Minibinder variants against a bacterial Gfa-like protein

The target is a bacterial Gfa-like protein: MHYTVADEFRYAMNCHCSNCRRATGSAFKPIAGIEHHKLAVTKGSECLLIVGDATGHDAHCKACGSFLYSVVRGGEYVHIAMGSLVDAPAIRPSAHIFVGSKAPWFTITDDLPQYEKHVTA

The starting binder, which is the first template, is: GKSGKPYEIPLTLSNGKVVTLKAFPDEDYYYVIVLNAKKLGNLEKLEPPAPNGYVNFAVERDKKLSDEEAIELIKKASRKLLDKVQQ

Co-folded model of the target and the binder:
Amino acid sequence: MHYTVADEFRYAMNCHCSNCRRATGSAFKPIAGIEHHKLAVTKGSECLLIVGDATGHDAHCKACGSFLYSVVRGGEYVHIAMGSLVDAPAIRPSAHIFVGSKAPWFTITDDLPQYEKHVTA
Amino acid sequence: GKSGKPYEIPLTLSNGKVVTLKAFPDEDYYYVIVLNAKKLGNLEKLEPPAPNGYVNFAVERDKKLSDEEAIELIKKASRKLLDKVQQ
Repeated sequence: MHYTVADEFRYAMNCHCSNCRRATGSAFKPIAGIEHHKLAVTKGSECLLIVGDATGHDAHCKACGSFLYSVVRGGEYVHIAMGSLVDAPAIRPSAHIFVGSKAPWFTITDDLPQYEKHVTA
Repeated sequence: GKSGKPYEIPLTLSNGKVVTLKAFPDEDYYYVIVLNAKKLGNLEKLEPPAPNGYVNFAVERDKKLSDEEAIELIKKASRKLLDKVQQ
């Protein structure tokens, strides 16, 4: 299963929500957001495991279970799990979100802003 | 509004600049993206910074609001955030 995505990410954040921790088996999910049309599944689309529907879903590799990306915002954007990228993107996370659900065994050691939930206006 | 379709909202800031908001209703939030935000300047001063010109944030959703009331809520919250760095 192969996908490509342009290195034109619009935002990146570390999400500590309970769903992200369960989906990855990790302390948080590092996401990079980009328009959906800039992602292409180039090989093995039949090997995707989709959890959800066309406008909002998670995509895993069916063979190994790896979390790859989420389709969000009515299908217009994707959140790439940054650890699934073979080539490192230029963008870096700018914040931690949903730290209200942070794993108690993990310590944030950077100085990025931390938000209890989303970055809210 | 129960519609999942995004709103497109013109917003005039206190300094007279106009941006377009695209707001995606979801369960607990409207997820807001500011279109053509590069023209605003000072985006590196936002929290979190958006120096690449891509500004997004969430507004808490009240599902009891009509579409018109929701749009006004989104405009008010967005203006408060954006005017802060446009002084």

All structures and changes in binding described here are computed by a model, not measured.

The first variant makes the replacement Y54F in a binder loop, where the tyrosine lies against target R10, Y11 and Y77 and hydrogen-bonds to Y77. The predicted grip on the target tightens greatly, and this variant becomes the template. F54 keeps the same neighbors without the hydrogen bond, while binder E47 and P48 lose some contacts. The ring seems to matter more than the hydroxyl, but the contacts do not explain so large a gain.

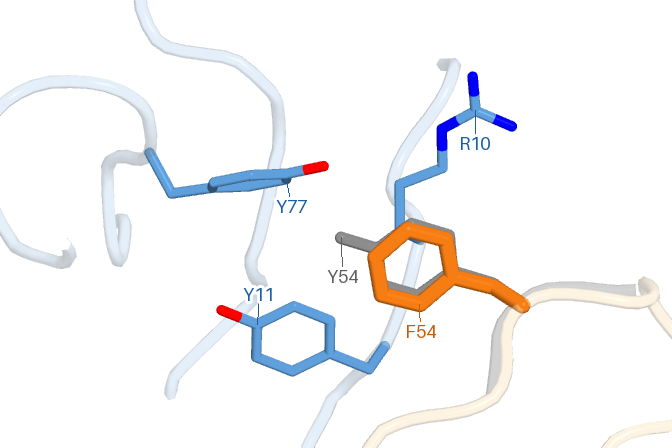
Y54F beside target R10, Y11 and Y77, with the old side chain gray, the new one orange and target residues blue. Throughout, dashed lines are the polar contacts of just the one model drawn; the description keeps to bonds found in a majority of the models.

E60D shortens an acidic side chain on the binder's fourth strand that has no steady contact with the target. For this variant, predicted binding deteriorates, so E60 stays. D60 only grazes target T120, and binder N56 gains contact with target Y11. Neither change accounts for the loss.

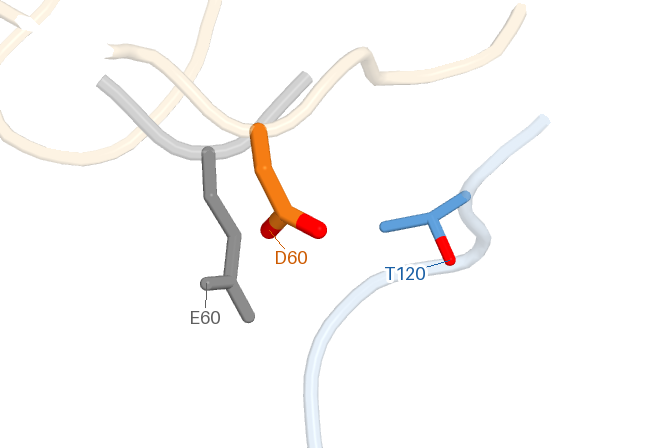
E60D beside target T120.

On the same strand, F57L replaces a ring that rests on target A121. The model suggests that this disfavors complex formation, and it is set aside. L57 merely brushes target V119 and A121, while binder A58 loses its backbone hydrogen bonding to A121 and L81 loses contact with it. In this template, the ring may help seat the target's C-terminus.

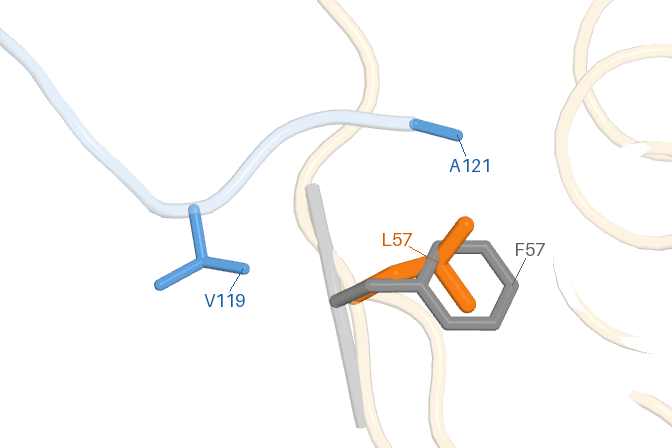
F57L with target V119 and A121.

A58T enlarges an alanine that touches target H118 and pairs, backbone to backbone, with V119 and A121. The variant is predicted to bind much worse and is dropped. The model cannot place it reliably on the target. A side chain branched next to the backbone plausibly crowds the pairing of the two chains.

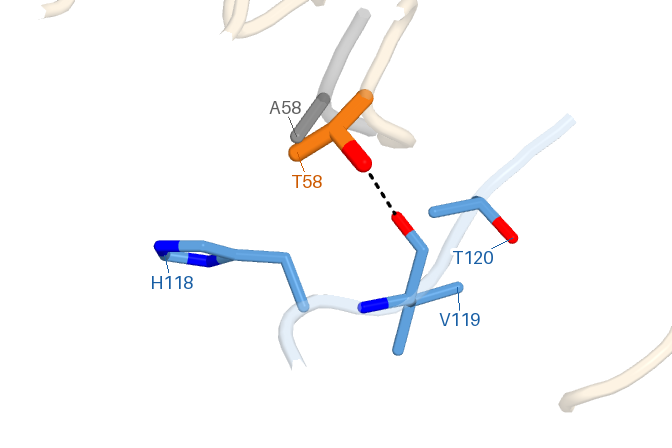
A58T with target H118, V119 and T120.

F24W enlarges a ring on the binder's second strand that lies against target R73 and E76. The prediction flags a possible affinity gain, and the variant becomes the template. W24 keeps both contacts, reaches target Y77 and hydrogen-bonds to the backbone of R73, while binder N56 gains contact with target Y11. The indole's broader face and its NH donor, which phenylalanine lacks, probably both help.

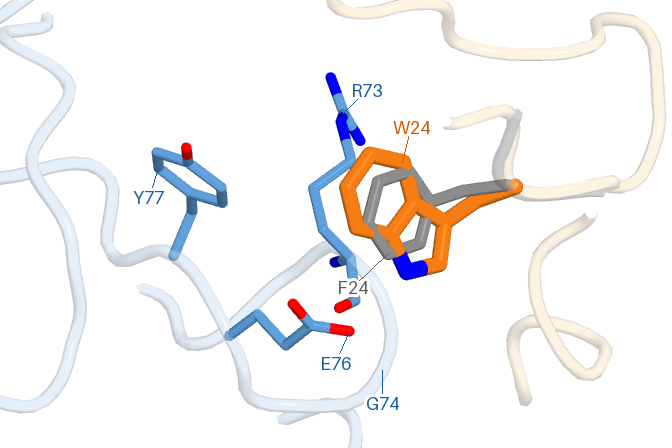
F24W with target R73, G74, E76 and Y77.

The next variant combines Y31F, E47A, N56D and A77Q. Binder Y31, on the third strand, touches target R73 and H118, and N56 touches Y11. E47 in a loop grazes target Y115 and V119, and A77 in the helix grazes A121. Compared with the template, the set is predicted to reduce affinity sharply and is not kept. No dependable binding arrangement emerges, and no single replacement can be blamed.

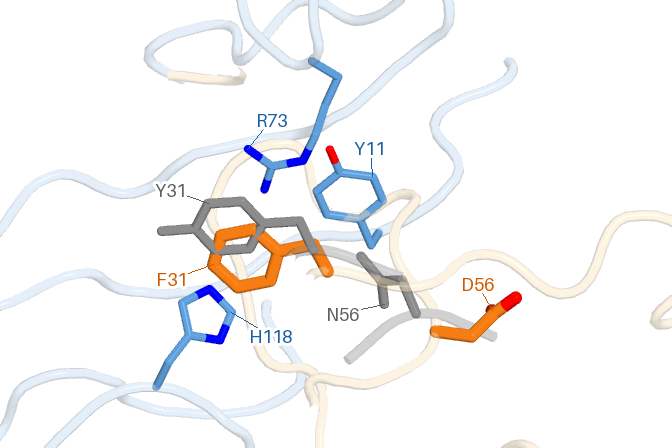
Y31F and N56D, laid onto the template's pose, with target Y11, R73 and H118.

I33H, F54E, N56D and A58S come together. In the template, binder I33 touches target Y77, F54 touches R10, Y11 and Y77, N56 touches Y11, and A58 lies against H118 while pairing with V119 and A121. The modelled grip loosens, and the template stands. The binder docks differently: H33 has no lasting contact, E54 retains only Y11, D56 forms a salt bridge with target K117, and S58 pairs with K117 and V119. Putting polar groups in place of nonpolar ones around target Y77 may cost more than the new bonds return.

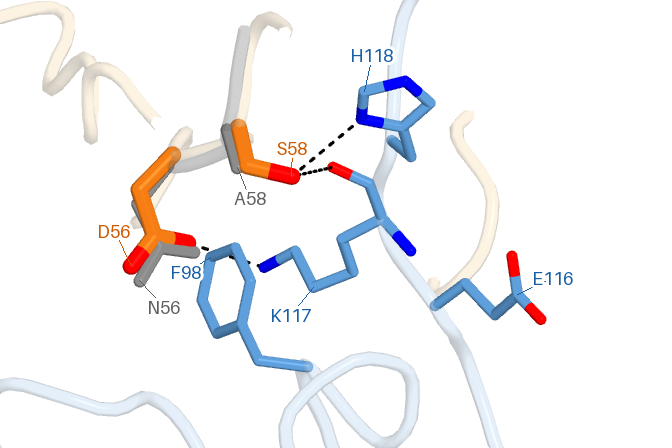
A58S and N56D, with the old binder laid onto the new pose, near target F98, E116, K117 and H118.

L81I moves the branch point of a helix side chain that touches target A121. For this variant, computed binding deteriorates, and L81 stays. I81 still touches A121, so the contacts offer no explanation, although isoleucine generally suits a helix less well than leucine.

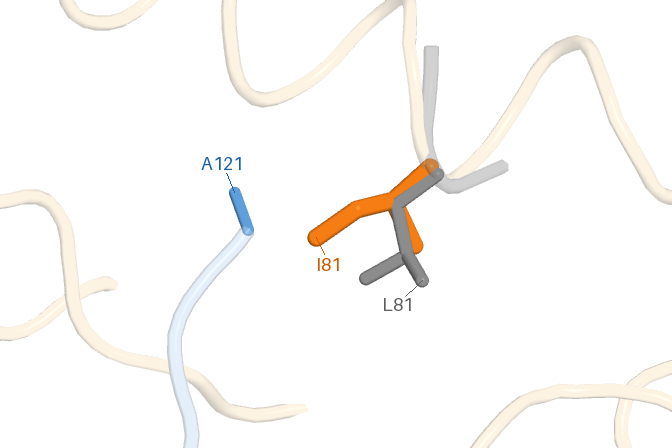
L81I beside target A121.

F57L is now made on the template carrying W24, where F57 still rests on target A121. It likely disfavors complex formation here too and is not kept. L57 settles against target T120, binder A58 gains a backbone hydrogen bond to T120, and E60 forms a salt bridge with K117. However, binder Y29, Y31 and N56 lose contact with target T120, H118 and Y11, respectively, which may outweigh those additions.

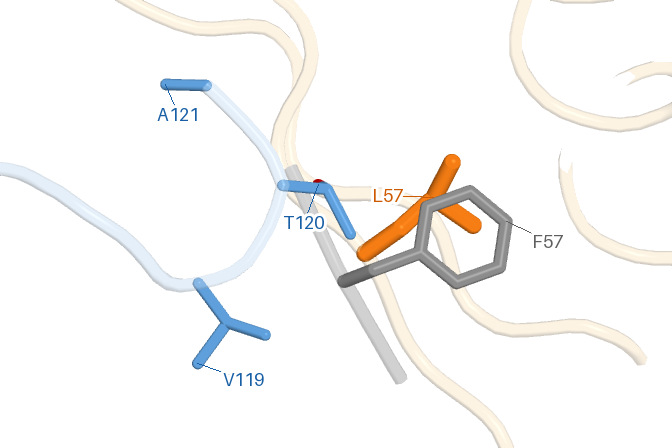
F57L with target V119, T120 and A121.

Another variant joins I33L, L35E, N52A and F57L. Binder I33 touches target Y77, loop residue L35 has no steady partner, N52 hydrogen-bonds to the backbone of R10, and F57 rests on A121. This variant is predicted to bind better and becomes the template. The binder shifts, with L33 reaching target Y11, R73 and Y77, binder E35 hydrogen-bonding to Y77, A52 touching R10, and L57 lying against V119 and T120. Binder E47 also engages target P113 and Y115, while Y29 moves to A121 and Y31 leaves R73. Fuller contact around target Y77 may help, but no replacement can take the credit alone. Since F57L by itself lowers predicted binding, it is either offset by its companions or suited to the shifted position.

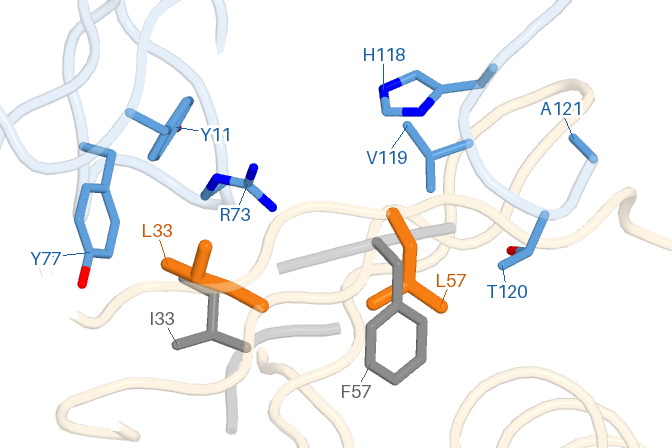
I33L and F57L with target Y11, R73, Y77 and H118 through A121.

A58I puts a bulky, branched side chain in place of the alanine, which touches target H118 and now makes backbone hydrogen bonds with V119, T120 and A121. The model flags a possible affinity loss, so A58 stays. I58 touches H118 and T120 but keeps backbone bonding only to V119, and binder Y29, Y31 and E47 lose contacts. As with threonine, extra bulk appears to hinder a close fit.

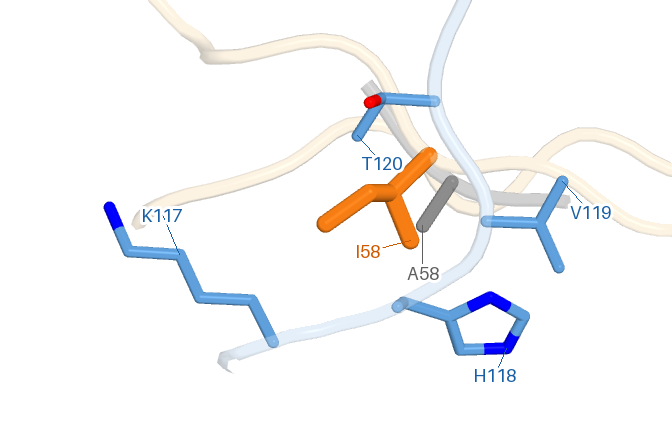
A58I with target K117, H118, V119 and T120.

E47N, F54M, A58V and L81W are made together. Binder E47 touches target P113 and bonds through its backbone to Y115, F54 touches R10 and Y77, A58 pairs with the C-terminal stretch, and L81 touches T120. Compared with the template, the variant is predicted to reduce affinity greatly and is dropped. N47 bonds to Y115 but leaves P113, M54 touches R10, Y11 and Y77, V58 still pairs with V119 and A121, and W81 meets those same residues. Binder Y29 loses target F98 and A121, and Y31 trades H118 for R73. Branching at position 58 is a suspect, though it is not isolated here.

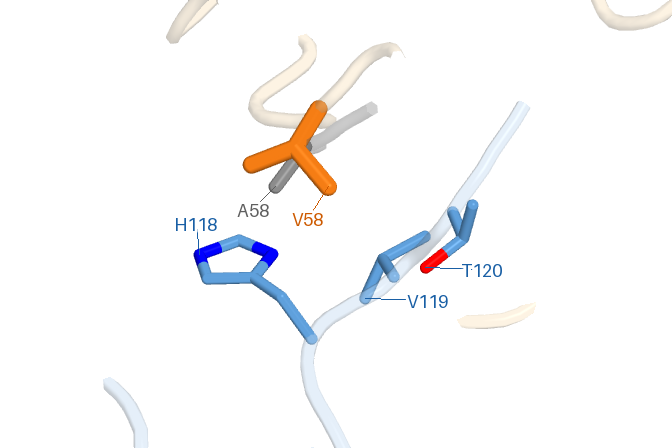
A58V with target H118, V119 and T120.

The next set is W24F, A52N, F54Y and N56M. Binder W24 lies against target R73, E76 and Y77, A52 touches R10, F54 touches R10 and Y77, and N56 touches Y11 and M13 and hydrogen-bonds to R73. The predicted grip loosens drastically, and the template is retained. The model finds no convincing placement. Undoing the individually favorable replacements at positions 24 and 54 probably contributes, and methionine cannot make the side-chain hydrogen bonds that asparagine can.

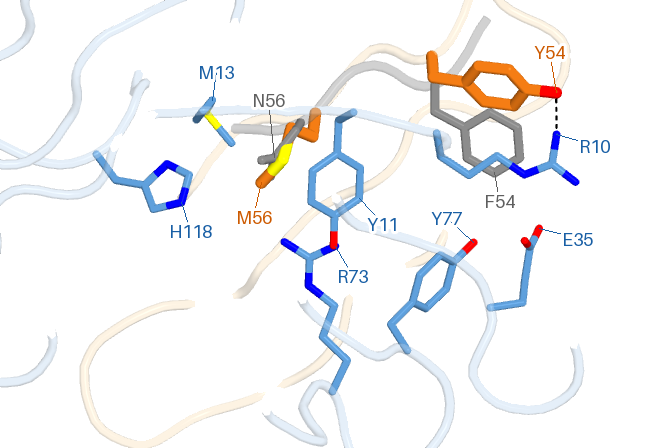
N56M and F54Y near target R10, Y11, M13, R73, Y77 and H118.

E47D, L57F, A58I and L81E alter binder residues that face the target's C-terminal region: E47 at P113 and Y115, L57 at V119 and T120, A58 along H118 to A121, and L81 at T120. For this variant, predicted binding deteriorates severely, and none is carried forward. Its position on the target is uncertain. A58I is already unfavorable alone, and a charge replacing the nonpolar L81 may add to the cost.

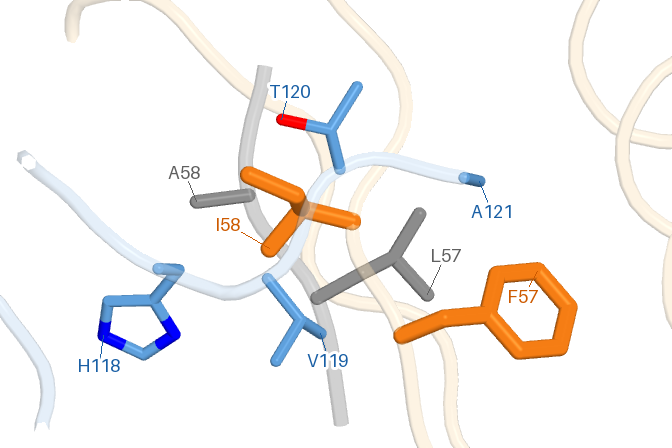
A58I and L57F with target H118, V119, T120 and A121.

W24F, L33I, E47K and F54V form the next variant. Binder W24, L33 and F54 surround target Y77, with W24 also bonding to R73, L33 reaching Y11 and F54 touching R10, while E47 meets P113 and Y115. The model suggests that the set strongly disfavors complex formation, and it is dropped. F24 loses Y77 and the hydrogen bond, I33 loses Y11, V54 keeps only R10, and K47 leaves P113. Binder N56 also loses target M13 and R73. Thinner coverage of the target's tyrosines is a plausible cause.

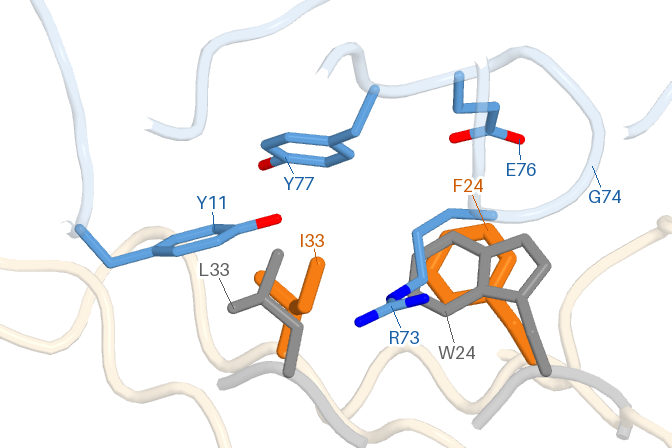
W24F and L33I with target Y11, R73, G74, E76 and Y77.

K22E reverses the charge of a second-strand lysine that forms a salt bridge with target E76. The variant is expected to bind much worse, so K22 stays. The binder adopts another pose, with E22 against target V72 and R73 and hydrogen-bonded to the backbone of R73 and G74. Repulsion from E76 probably disfavors the original arrangement.

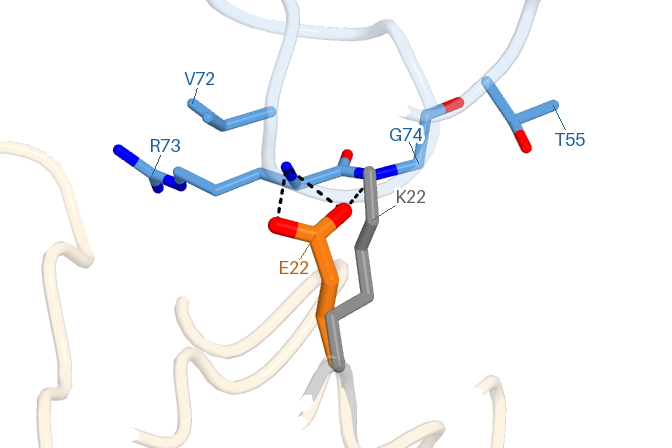
K22E, with the old binder laid onto the new pose, near target T55, V72, R73 and G74.

F54M, L57A, A58P and L81V are combined. Binder F54 touches target R10 and Y77, L57 touches V119 and T120, A58 pairs with V119 and A121, and L81 touches T120. The prediction flags a possible large affinity loss, and the template holds. No trustworthy complex is obtained. Proline has no backbone NH for strand pairing, and the other replacements remove nonpolar surface, so several causes are plausible.

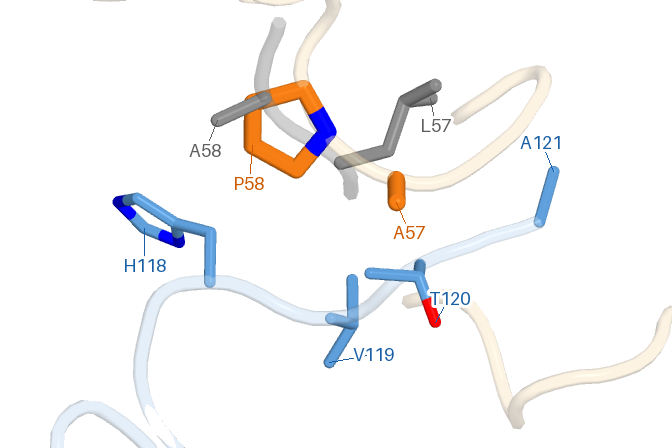
A58P and L57A with target H118, V119, T120 and A121.

E60Q neutralizes the glutamate, which now lies against target K117 and forms a salt bridge with it. Compared with the template, it is predicted to roughly preserve affinity, and E60 is retained. Q60 keeps the contact without the salt bridge, suggesting that the charge adds little.

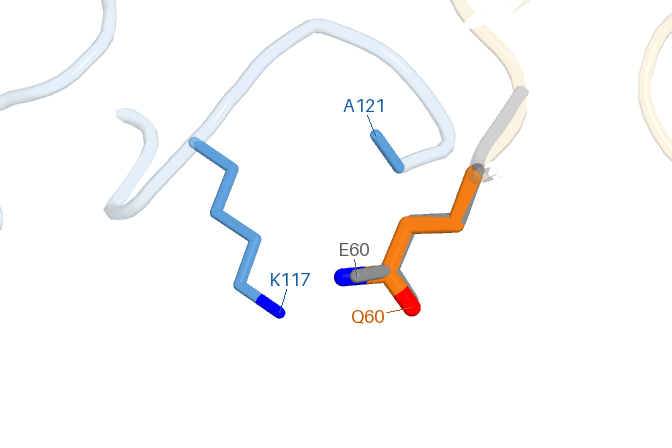
E60Q with target K117 and A121.

L33W puts a large ring on the third strand, where leucine fits among target Y11, R73 and Y77. The modelled grip loosens greatly, and L33 stays. The binder docks another way, with W33 touching target R73 and G74 instead of the tyrosines. The indole is probably too big for the space that leucine fills.

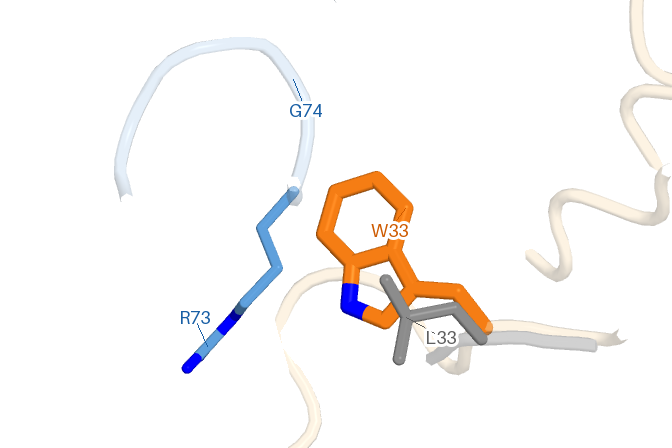
L33W, with the old binder laid onto the new pose, near target R73 and G74.

The best design overall carries F24W, I33L, L35E, N52A, Y54F and F57L. Its interface is modelled with confidence, and it is predicted to bind far better than the starting binder.

Its sequence is: GKSGKPYEIPLTLSNGKVVTLKAWPDEDYYYVLVENAKKLGNLEKLEPPAPAGFVNLAVERDKKLSDEEAIELIKKASRKLLDKVQQ

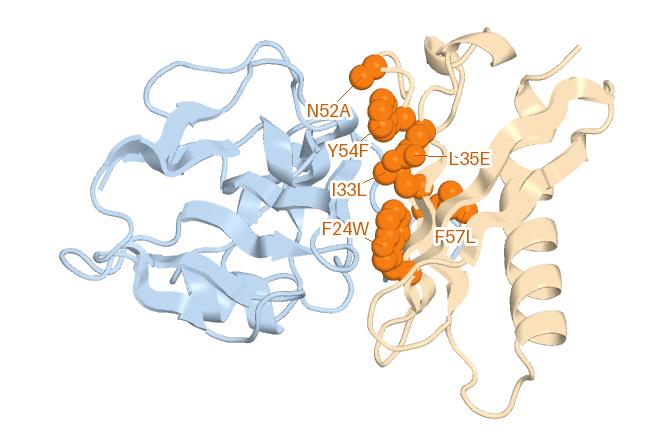
The whole final complex, with the target pale blue, the binder pale orange and the side chains that differ from the start as orange spheres.

The predictions favor a binder that holds two parts of this target. Around target R10, Y11, R73, E76 and Y77, they favor tryptophan at binder position 24 for its broad face and hydrogen bond, phenylalanine over tyrosine at 54, and a positive charge at 22 opposite E76. Position 33 suits a medium-sized aliphatic side chain. L33, E35, A52 and L57 are supported only as a group, and N56 is never replaced alone.

Along target H118 to A121, the predictions favor backbone pairing through a small alanine at binder position 58, with nonpolar support from position 57 and leucine at 81. Position 60 accepts glutamate or glutamine, whereas the shorter aspartate fares worse in an earlier template. The changes to avoid are branched side chains at 58, an acid at 22, a large ring at 33, and combinations that strip nonpolar contact from around target Y77.